# Reading a nanobody interface with a PPOX class F420-dependent enzyme

The starting design is a 120-residue nanobody modelled against a PPOX class F420-dependent enzyme from Actinomycetes. It rests on a helical stretch of the target, with CDR3 reaching across to neighbouring strand and loop residues. None of these binders has been made or assayed, so every structure and binding effect is a prediction.

Target sequence: MNALAHERYVLFTTFKKNGQPVSSPVWIAGLPEGNLGFTTEAGSWKVKRLKRNDAAALQPCNSRGKVLPGSEPTPATAYVAYPGSPDFAAVTEAIGGKYGFQFTAIRAGQELLRRIQRRPAEQCVVVVSTEEPAAG

Starting nanobody: QVQLQESGGGLVQAGGSLRLSCAASGSIDSGYLLGWYRQAPGKEREQVAGIVLRDKPLYADSVKGRFTISRDNDTVYLQMNSLKPEDTAVYYCAAFRFSFSDGIVVEEYWGQGTQVTVSS

Folding the sequences together gives this model.
Amino acid sequence: MNALAHERYVLFTTFKKNGQPVSSPVWIAGLPEGNLGFTTEAGSWKVKRLKRNDAAALQPCNSRGKVLPGSEPTPATAYVAYPGSPDFAAVTEAIGGKYGFQFTAIRAGQELLRRIQRRPAEQCVVVVSTEEPAAG
Amino acid sequence: QVQLQESGGGLVQAGGSLRLSCAASGSIDSGYLLGWYRQAPGKEREQVAGIVLRDKPLYADSVKGRFTISRDNDTVYLQMNSLKPEDTAVYYCAAFRFSFSDGIVVEEYWGQGTQVTVSS
């Protein structure tokens, strides 16, 4: 199991066309075969960036994106998967299992906002691969 | 900002009842999940019950039908009926504030815990 799967938050970095990094904190869960995953909105900029460039990085952080002192970024590649795919189901289940009622609550609130704001709340997942060994 | 204080724990015989209370200091709005978690010796902390969107209860399968969560303003209650020795644990009140746009918890608060012991 990837050591990052035990972190409550990781700073997930993607790259603009000009190479500039853009980072945000995400939840993270371990997947079979040592990959990682998290859920996100399909319309987010991180999803758009990953469609062009699958390069990414992960680093332990707090909920506000402040990296864990002494930690280093872990290089990664990532891809997006949509509802109806096996990866979407696997990541959603892993995140739901790890975060439990918190995940249920966030989805309820997102659904409420979708109805009030009349905007799509379509979810997708990001699958992340690192070369880090399984958690010891 | 938010402080949580549990009360109502104690020793009770199997089949008995206890009512836990959690008083929150500070403002708790509808953007919070309020709930109860528990941790038995040698085990990981597990979710027990929660209230989302002011009044939507959530329960772990192991407590459905026996436990009832409720909220009155800034106080959250857990009514525990038909208690079993397996319910013995430290019970923690928790509050989680979400960023729905970021899809994560951005604030979390925990109480100090209250011991519940169920004797056979």

Numbering runs sequentially along each chain, without an antibody numbering scheme. The binder's Leu33 (CDR1), Gln47 (framework), Val52, Leu53 and Leu58 (CDR2), and Phe96, Phe98 and Phe100 (CDR3) cover the target's surface from Gly100 to Leu113. Further along CDR3, Ile104 and Val105 meet target Tyr9 and Trp27, while Glu107 and Glu108 pair with target Arg64 and Arg8.

Each candidate mutates the template, the best design so far, and is compared with it.

## 1. Leu53Ile and Leu58Ala

Q: What do Leu53Ile and Leu58Ala do together in CDR2?

A: They are predicted to impair binding. Ile53 trades target Leu112 for Gly109, Ala58 no longer reaches target Thr104, and binder Leu33 loses target Phe101 and Gln102. Thinner coverage of the helix is a plausible cause, though the mutations cannot be separated. The template stays.

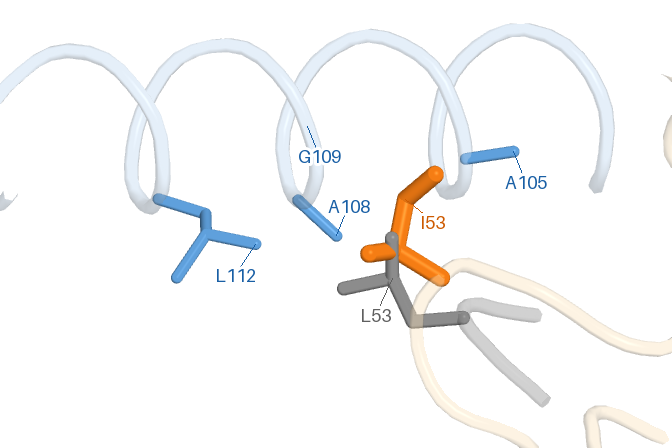
Leu53Ile near target Ala105, Ala108, Gly109 and Leu112, with the old side chain gray, the new one orange and target residues blue. Here and below, any dashes link polar atoms that lie close in one sampled model; some don't hold up in repeat predictions, and the text doesn't count them.

## 2. Leu33Phe

Q: How does Leu33Phe fare in CDR1?

A: Predicted binding is about the same, so the template stays. Leucine touches target Phe101, Gln102 and Ala105, whereas phenylalanine keeps only Ala105. Binder Glu107 also loses its salt bridge to target Arg64. The contacts do not explain why these losses are tolerated.

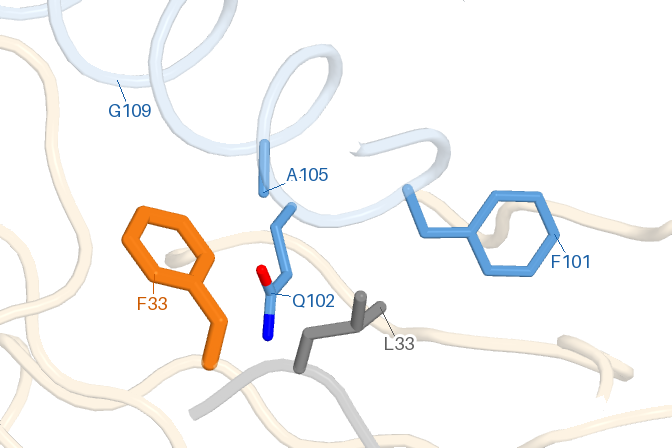
Leu33Phe with target Phe101, Gln102, Ala105 and Gly109.

## 3. Val105His

Q: What follows from Val105His in CDR3?

A: The modelled interaction is essentially as strong as before. Histidine meets target Pro25, giving up valine's packing against target Trp27 and Gln102 and its backbone hydrogen bond to Tyr9. Other contacts shift too: binder Glu107 loses target Arg64, while binder Asp102 gains salt bridges to target Lys46 and Arg49. Gains may offset losses, and the mutation is not kept.

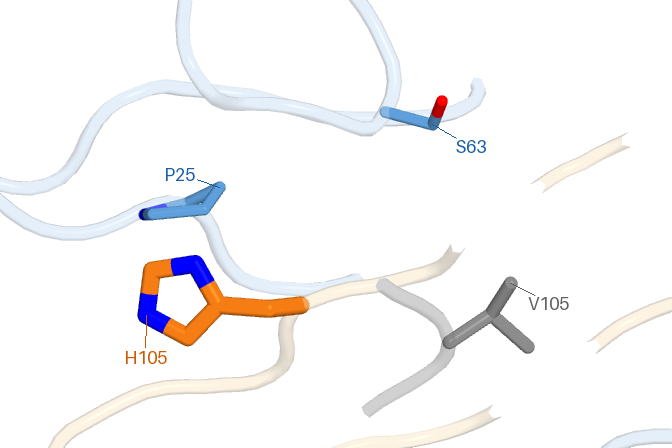
Val105His with target Pro25 and Ser63, the old binder laid onto the new pose.

## 4. Leu33Asp

Q: What happens with Leu33Asp, which puts a charge in CDR1?

A: This candidate is predicted to bind more weakly and is set aside. Aspartate loses target Phe101 and Gln102 and only grazes Ala105, while CDR3 loses its bonds to target Ser63 and Arg64. Since phenylalanine is tolerated here, the likely problem is a short, charged group against a largely nonpolar surface.

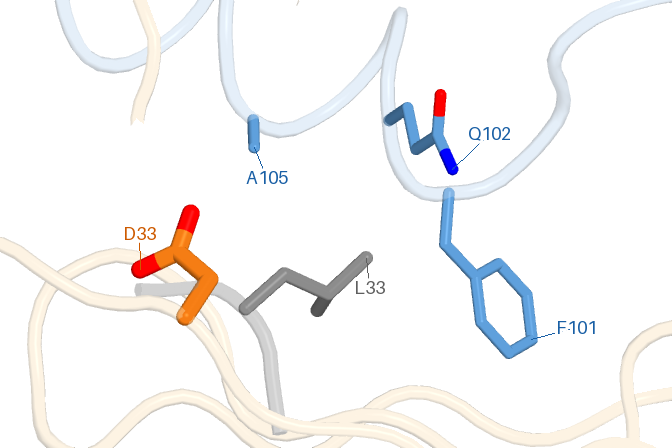
Leu33Asp with target Phe101, Gln102 and Ala105.

## 5. Tyr59Val and Ile104Phe

Q: What comes of Tyr59Val in CDR2 with Ile104Phe in CDR3?

A: The modelled interaction gets weaker, and neither is kept. Binder position 59 only brushes target Phe101 either way. Ile104 lies against target Tyr9, Pro25, Val26 and Trp27, but phenylalanine retains just Pro25, and the loop's bonds to target Ser63 and Arg64 disappear. The ring may fit poorly, although Tyr59Val could also contribute.

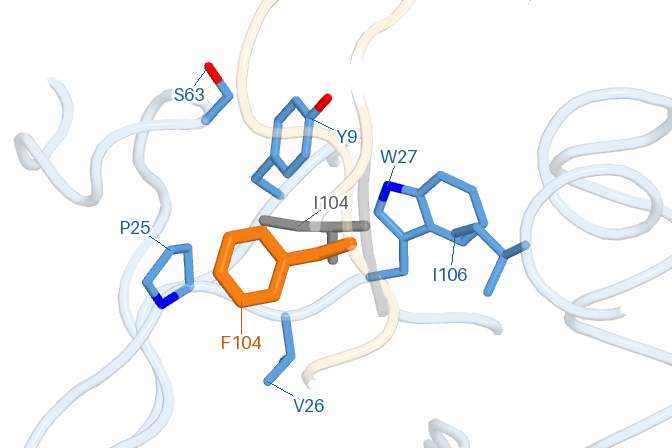
Ile104Phe with target Tyr9, Pro25, Val26, Trp27, Ser63 and Ile106.

## 6. Leu58Tyr and Phe100Met

Q: How does the template respond to Leu58Tyr in CDR2 and Phe100Met in CDR3?

A: The pair is predicted to impair binding and is dropped. Tyr58 still meets target Phe101 and Thr104, and Met100 preserves phenylalanine's contacts with target Ile106, Gly109, Gln110 and Leu113. Binder Gln47 gains a hydrogen bond to the backbone of target Tyr99, while binder Glu107 loses its salt bridge. Such similar contacts offer no clear explanation.

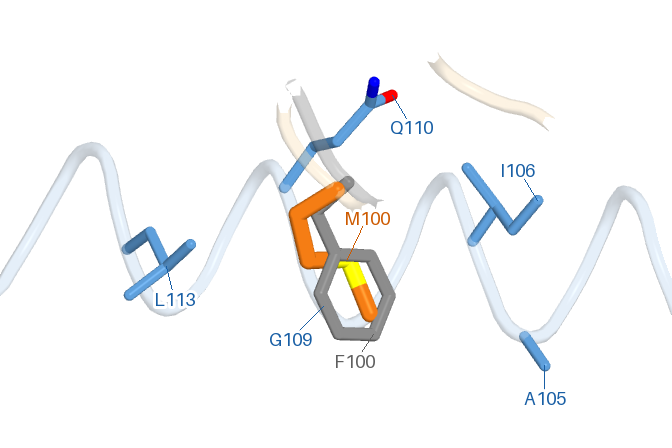
Phe100Met with target Ala105, Ile106, Gly109, Gln110 and Leu113.

## 7. Gly50Ser and Leu53Val

Q: Where do Gly50Ser and Leu53Val, both in CDR2, leave the design?

A: It is predicted to bind more weakly, so the template stands. Ser50 and binder Tyr37 now press against target Phe101, and Val53 exchanges target Ala108 for Gly109. Meanwhile binder Leu33 and Phe98 lose target Gln102, and binder Gln47 loses target Gly100. The nanobody may sit less snugly on the helix, through either mutation or both.

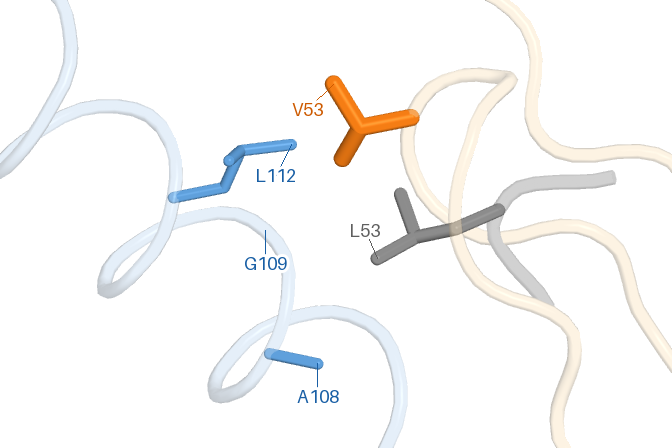
Leu53Val with target Ala108, Gly109 and Leu112.

## 8. Phe100Thr and Glu108Trp

Q: What is the effect of Phe100Thr and Glu108Trp in CDR3?

A: They are predicted to impair binding severely and are discarded. No reliable bound arrangement emerges, so new contacts cannot be read. Threonine is much smaller than the ring that lay along the target helix, and tryptophan cannot replace glutamate's salt bridge to target Arg8. Either loss could matter.

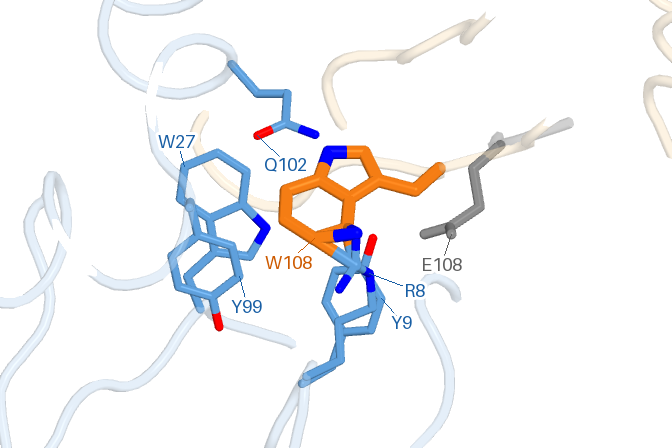
Glu108Trp with target Arg8, Tyr9, Trp27, Tyr99 and Gln102.

## 9. Ile104Ser

Q: What does Ile104Ser do by itself in CDR3?

A: Predicted binding hardly changes, and the template stays. Serine gives up isoleucine's packing from target Tyr9 to Trp27 and merely skims target Ile106. Neighbouring binder residues also lose contacts with target Ser63, Gln102 and Leu113. Isoleucine's packing therefore seems dispensable, a reminder that many contacts need not mean a large contribution.

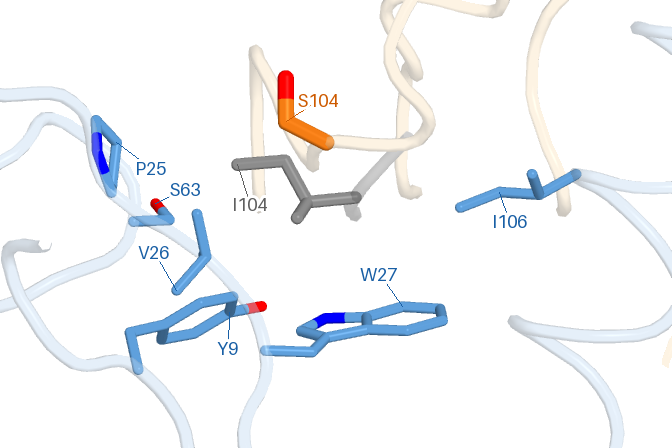
Ile104Ser with target Tyr9, Pro25, Val26, Trp27, Ser63 and Ile106.

## 10. Phe100Asn and Ile104Leu

Q: How do Phe100Asn and Ile104Leu act together in CDR3?

A: The modelled interaction gets far weaker, with no dependable placement of the binder, and both are dropped. Because position 104 tolerates serine, suspicion falls on the polar asparagine replacing a ring beside target Ile106 and Leu113. That fits candidate 8, although position 100 is never mutated alone.

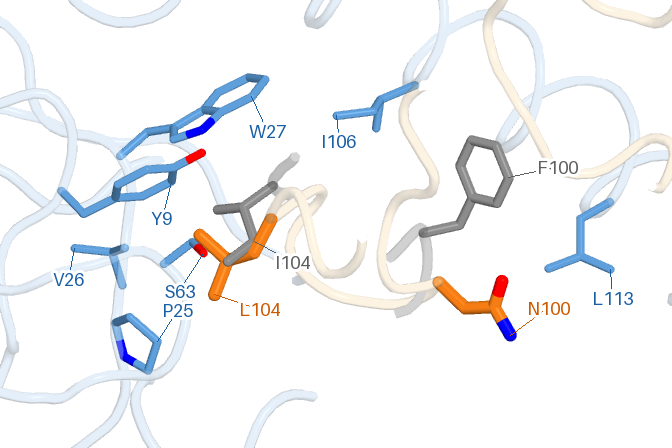
Ile104Leu and Phe100Asn with target Tyr9, Pro25, Val26, Trp27, Ser63, Ile106 and Leu113.

## 11. Val105Ala

Q: What results from Val105Ala in CDR3?

A: This candidate is predicted to bind much more tightly and becomes the template. Alanine keeps the backbone hydrogen bond to target Tyr9 but sheds valine's packing against target Trp27 and Gln102. Binder Glu107 loses its salt bridge too. Lost contacts cannot explain the gain. Perhaps a small side chain lets the loop settle while preserving the backbone bond that histidine loses.

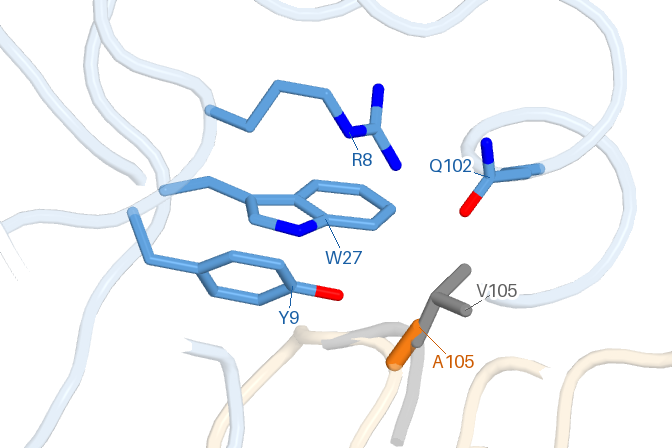
Val105Ala with target Arg8, Tyr9, Trp27 and Gln102.

## 12. Leu58Gly and Asp102Ser

Q: With Val105Ala in place, what do Leu58Gly in CDR2 and Asp102Ser in CDR3 do?

A: The modelled interaction gets much weaker, and neither is retained. Gly58 loses target Thr104 and scarcely reaches Phe101, while Ser102 gives up only faint contacts with target Thr39 and Lys46. Binder Leu33 also loses target Gln102, and binder Ala105 its bond to target Tyr9. Removing leucine's packing is the likelier cause, echoing candidate 1, but it is not isolated.

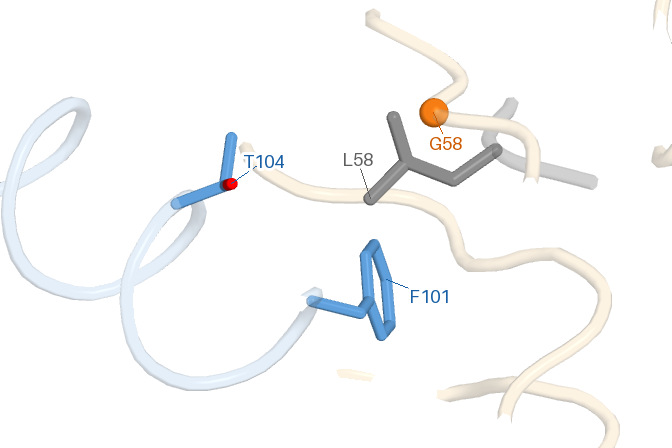
Leu58Gly with target Phe101 and Thr104.

## 13. Phe98Lys and Ala105Gly

Q: How does CDR3 take Phe98Lys with Ala105Gly?

A: The candidate is predicted to bind far more weakly, with no trustworthy docked position, so the template stays. Lysine brings a charge where phenylalanine covered target Gln102, Ala105 and Ile106. Glycine may loosen the backbone that bonded to target Tyr9. Either could be responsible.

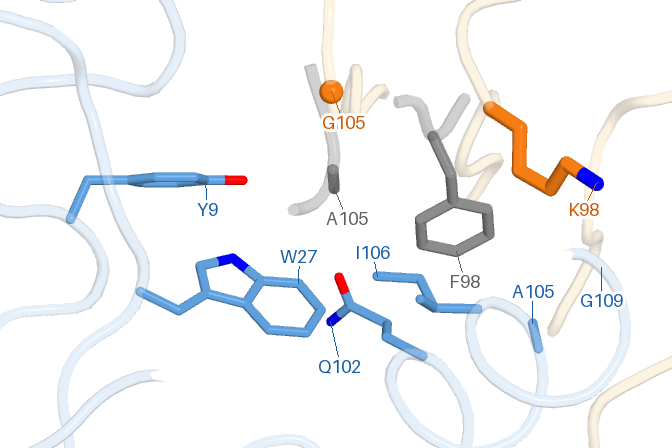
Phe98Lys and Ala105Gly with target Tyr9, Trp27, Gln102, Ala105, Ile106 and Gly109, the variant laid onto the earlier design's pose.

## 14. Lys56Phe and Phe98Leu

Q: What about Lys56Phe in CDR2 with Phe98Leu in CDR3?

A: Together they are predicted to improve binding, and both enter the template. Lys56 has no stable target contact, whereas Phe56 rests on target Ala108. Leu98 keeps target Ala105 and Ile106 while releasing Gln102, and binder Leu53 gains target Gly109. Broader nonpolar coverage of the helix may explain the gain, with neither mutation earning sole credit.

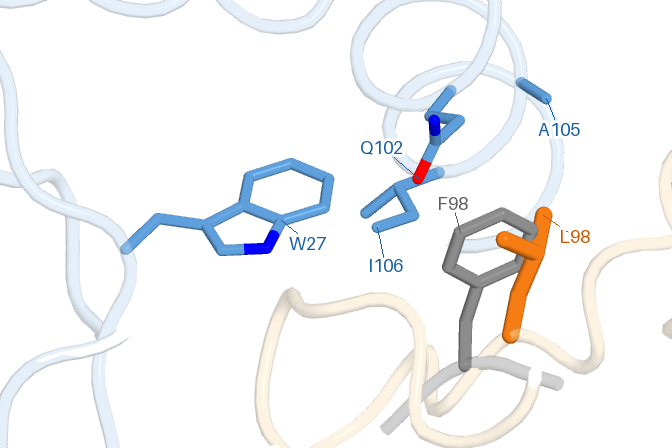
Phe98Leu with target Trp27, Gln102, Ala105 and Ile106.

## 15. Asp102Leu and Glu107Asp

Q: What do Asp102Leu and Glu107Asp bring to CDR3?

A: The modelled interaction gets stronger, and both are carried forward. Binder position 102 has no lasting target contact before or after. Asp107 forms a salt bridge with target Arg64, which glutamate only grazes in the template, although binder Arg97 now approaches the same positive charge. The shorter acid may align better, but Leu102 could also help indirectly.

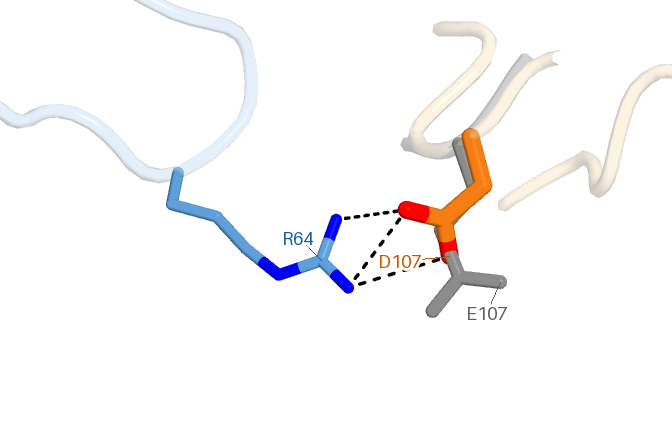
Glu107Asp with target Arg64.

## What the target wants

The best design is candidate 15, carrying Lys56Phe, Phe98Leu, Asp102Leu, Val105Ala and Glu107Asp. It is predicted to bind much more tightly than the start, with a confidently modelled interface.

Final nanobody: QVQLQESGGGLVQAGGSLRLSCAASGSIDSGYLLGWYRQAPGKEREQVAGIVLRDFPLYADSVKGRFTISRDNDTVYLQMNSLKPEDTAVYYCAAFRLSFSLGIAVDEYWGQGTQVTVSS

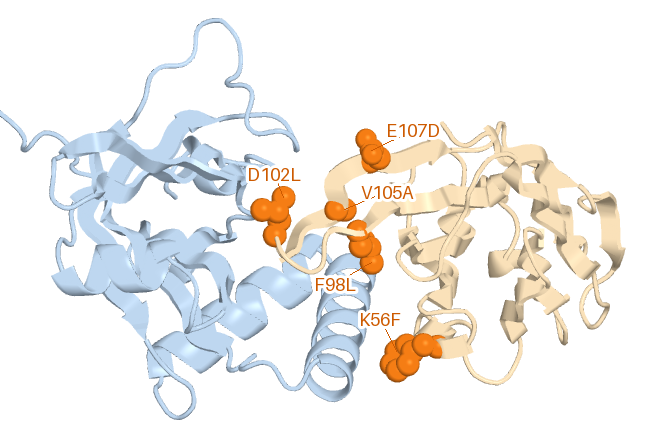
The whole final complex, with the target pale blue, the binder pale orange and side chains that differ from the start as orange spheres.

The predictions favor nonpolar coverage of the target helix from Phe101 to Leu113, supplied by binder Leu33, Leu53, Phe56, Leu58, Leu98 and Phe100. Beside it, they favor a small alanine at binder position 105, its backbone bonded to target Tyr9, and acids at 107 and 108 facing target Arg64 and Arg8. Binder position 104 can do without its hydrophobic side chain.

They argue against aspartate at binder position 33. With less certainty, because the mutations come in pairs, they also argue against lysine at 98, small polar residues at 100, shrinking 58, and β-branched residues at 53.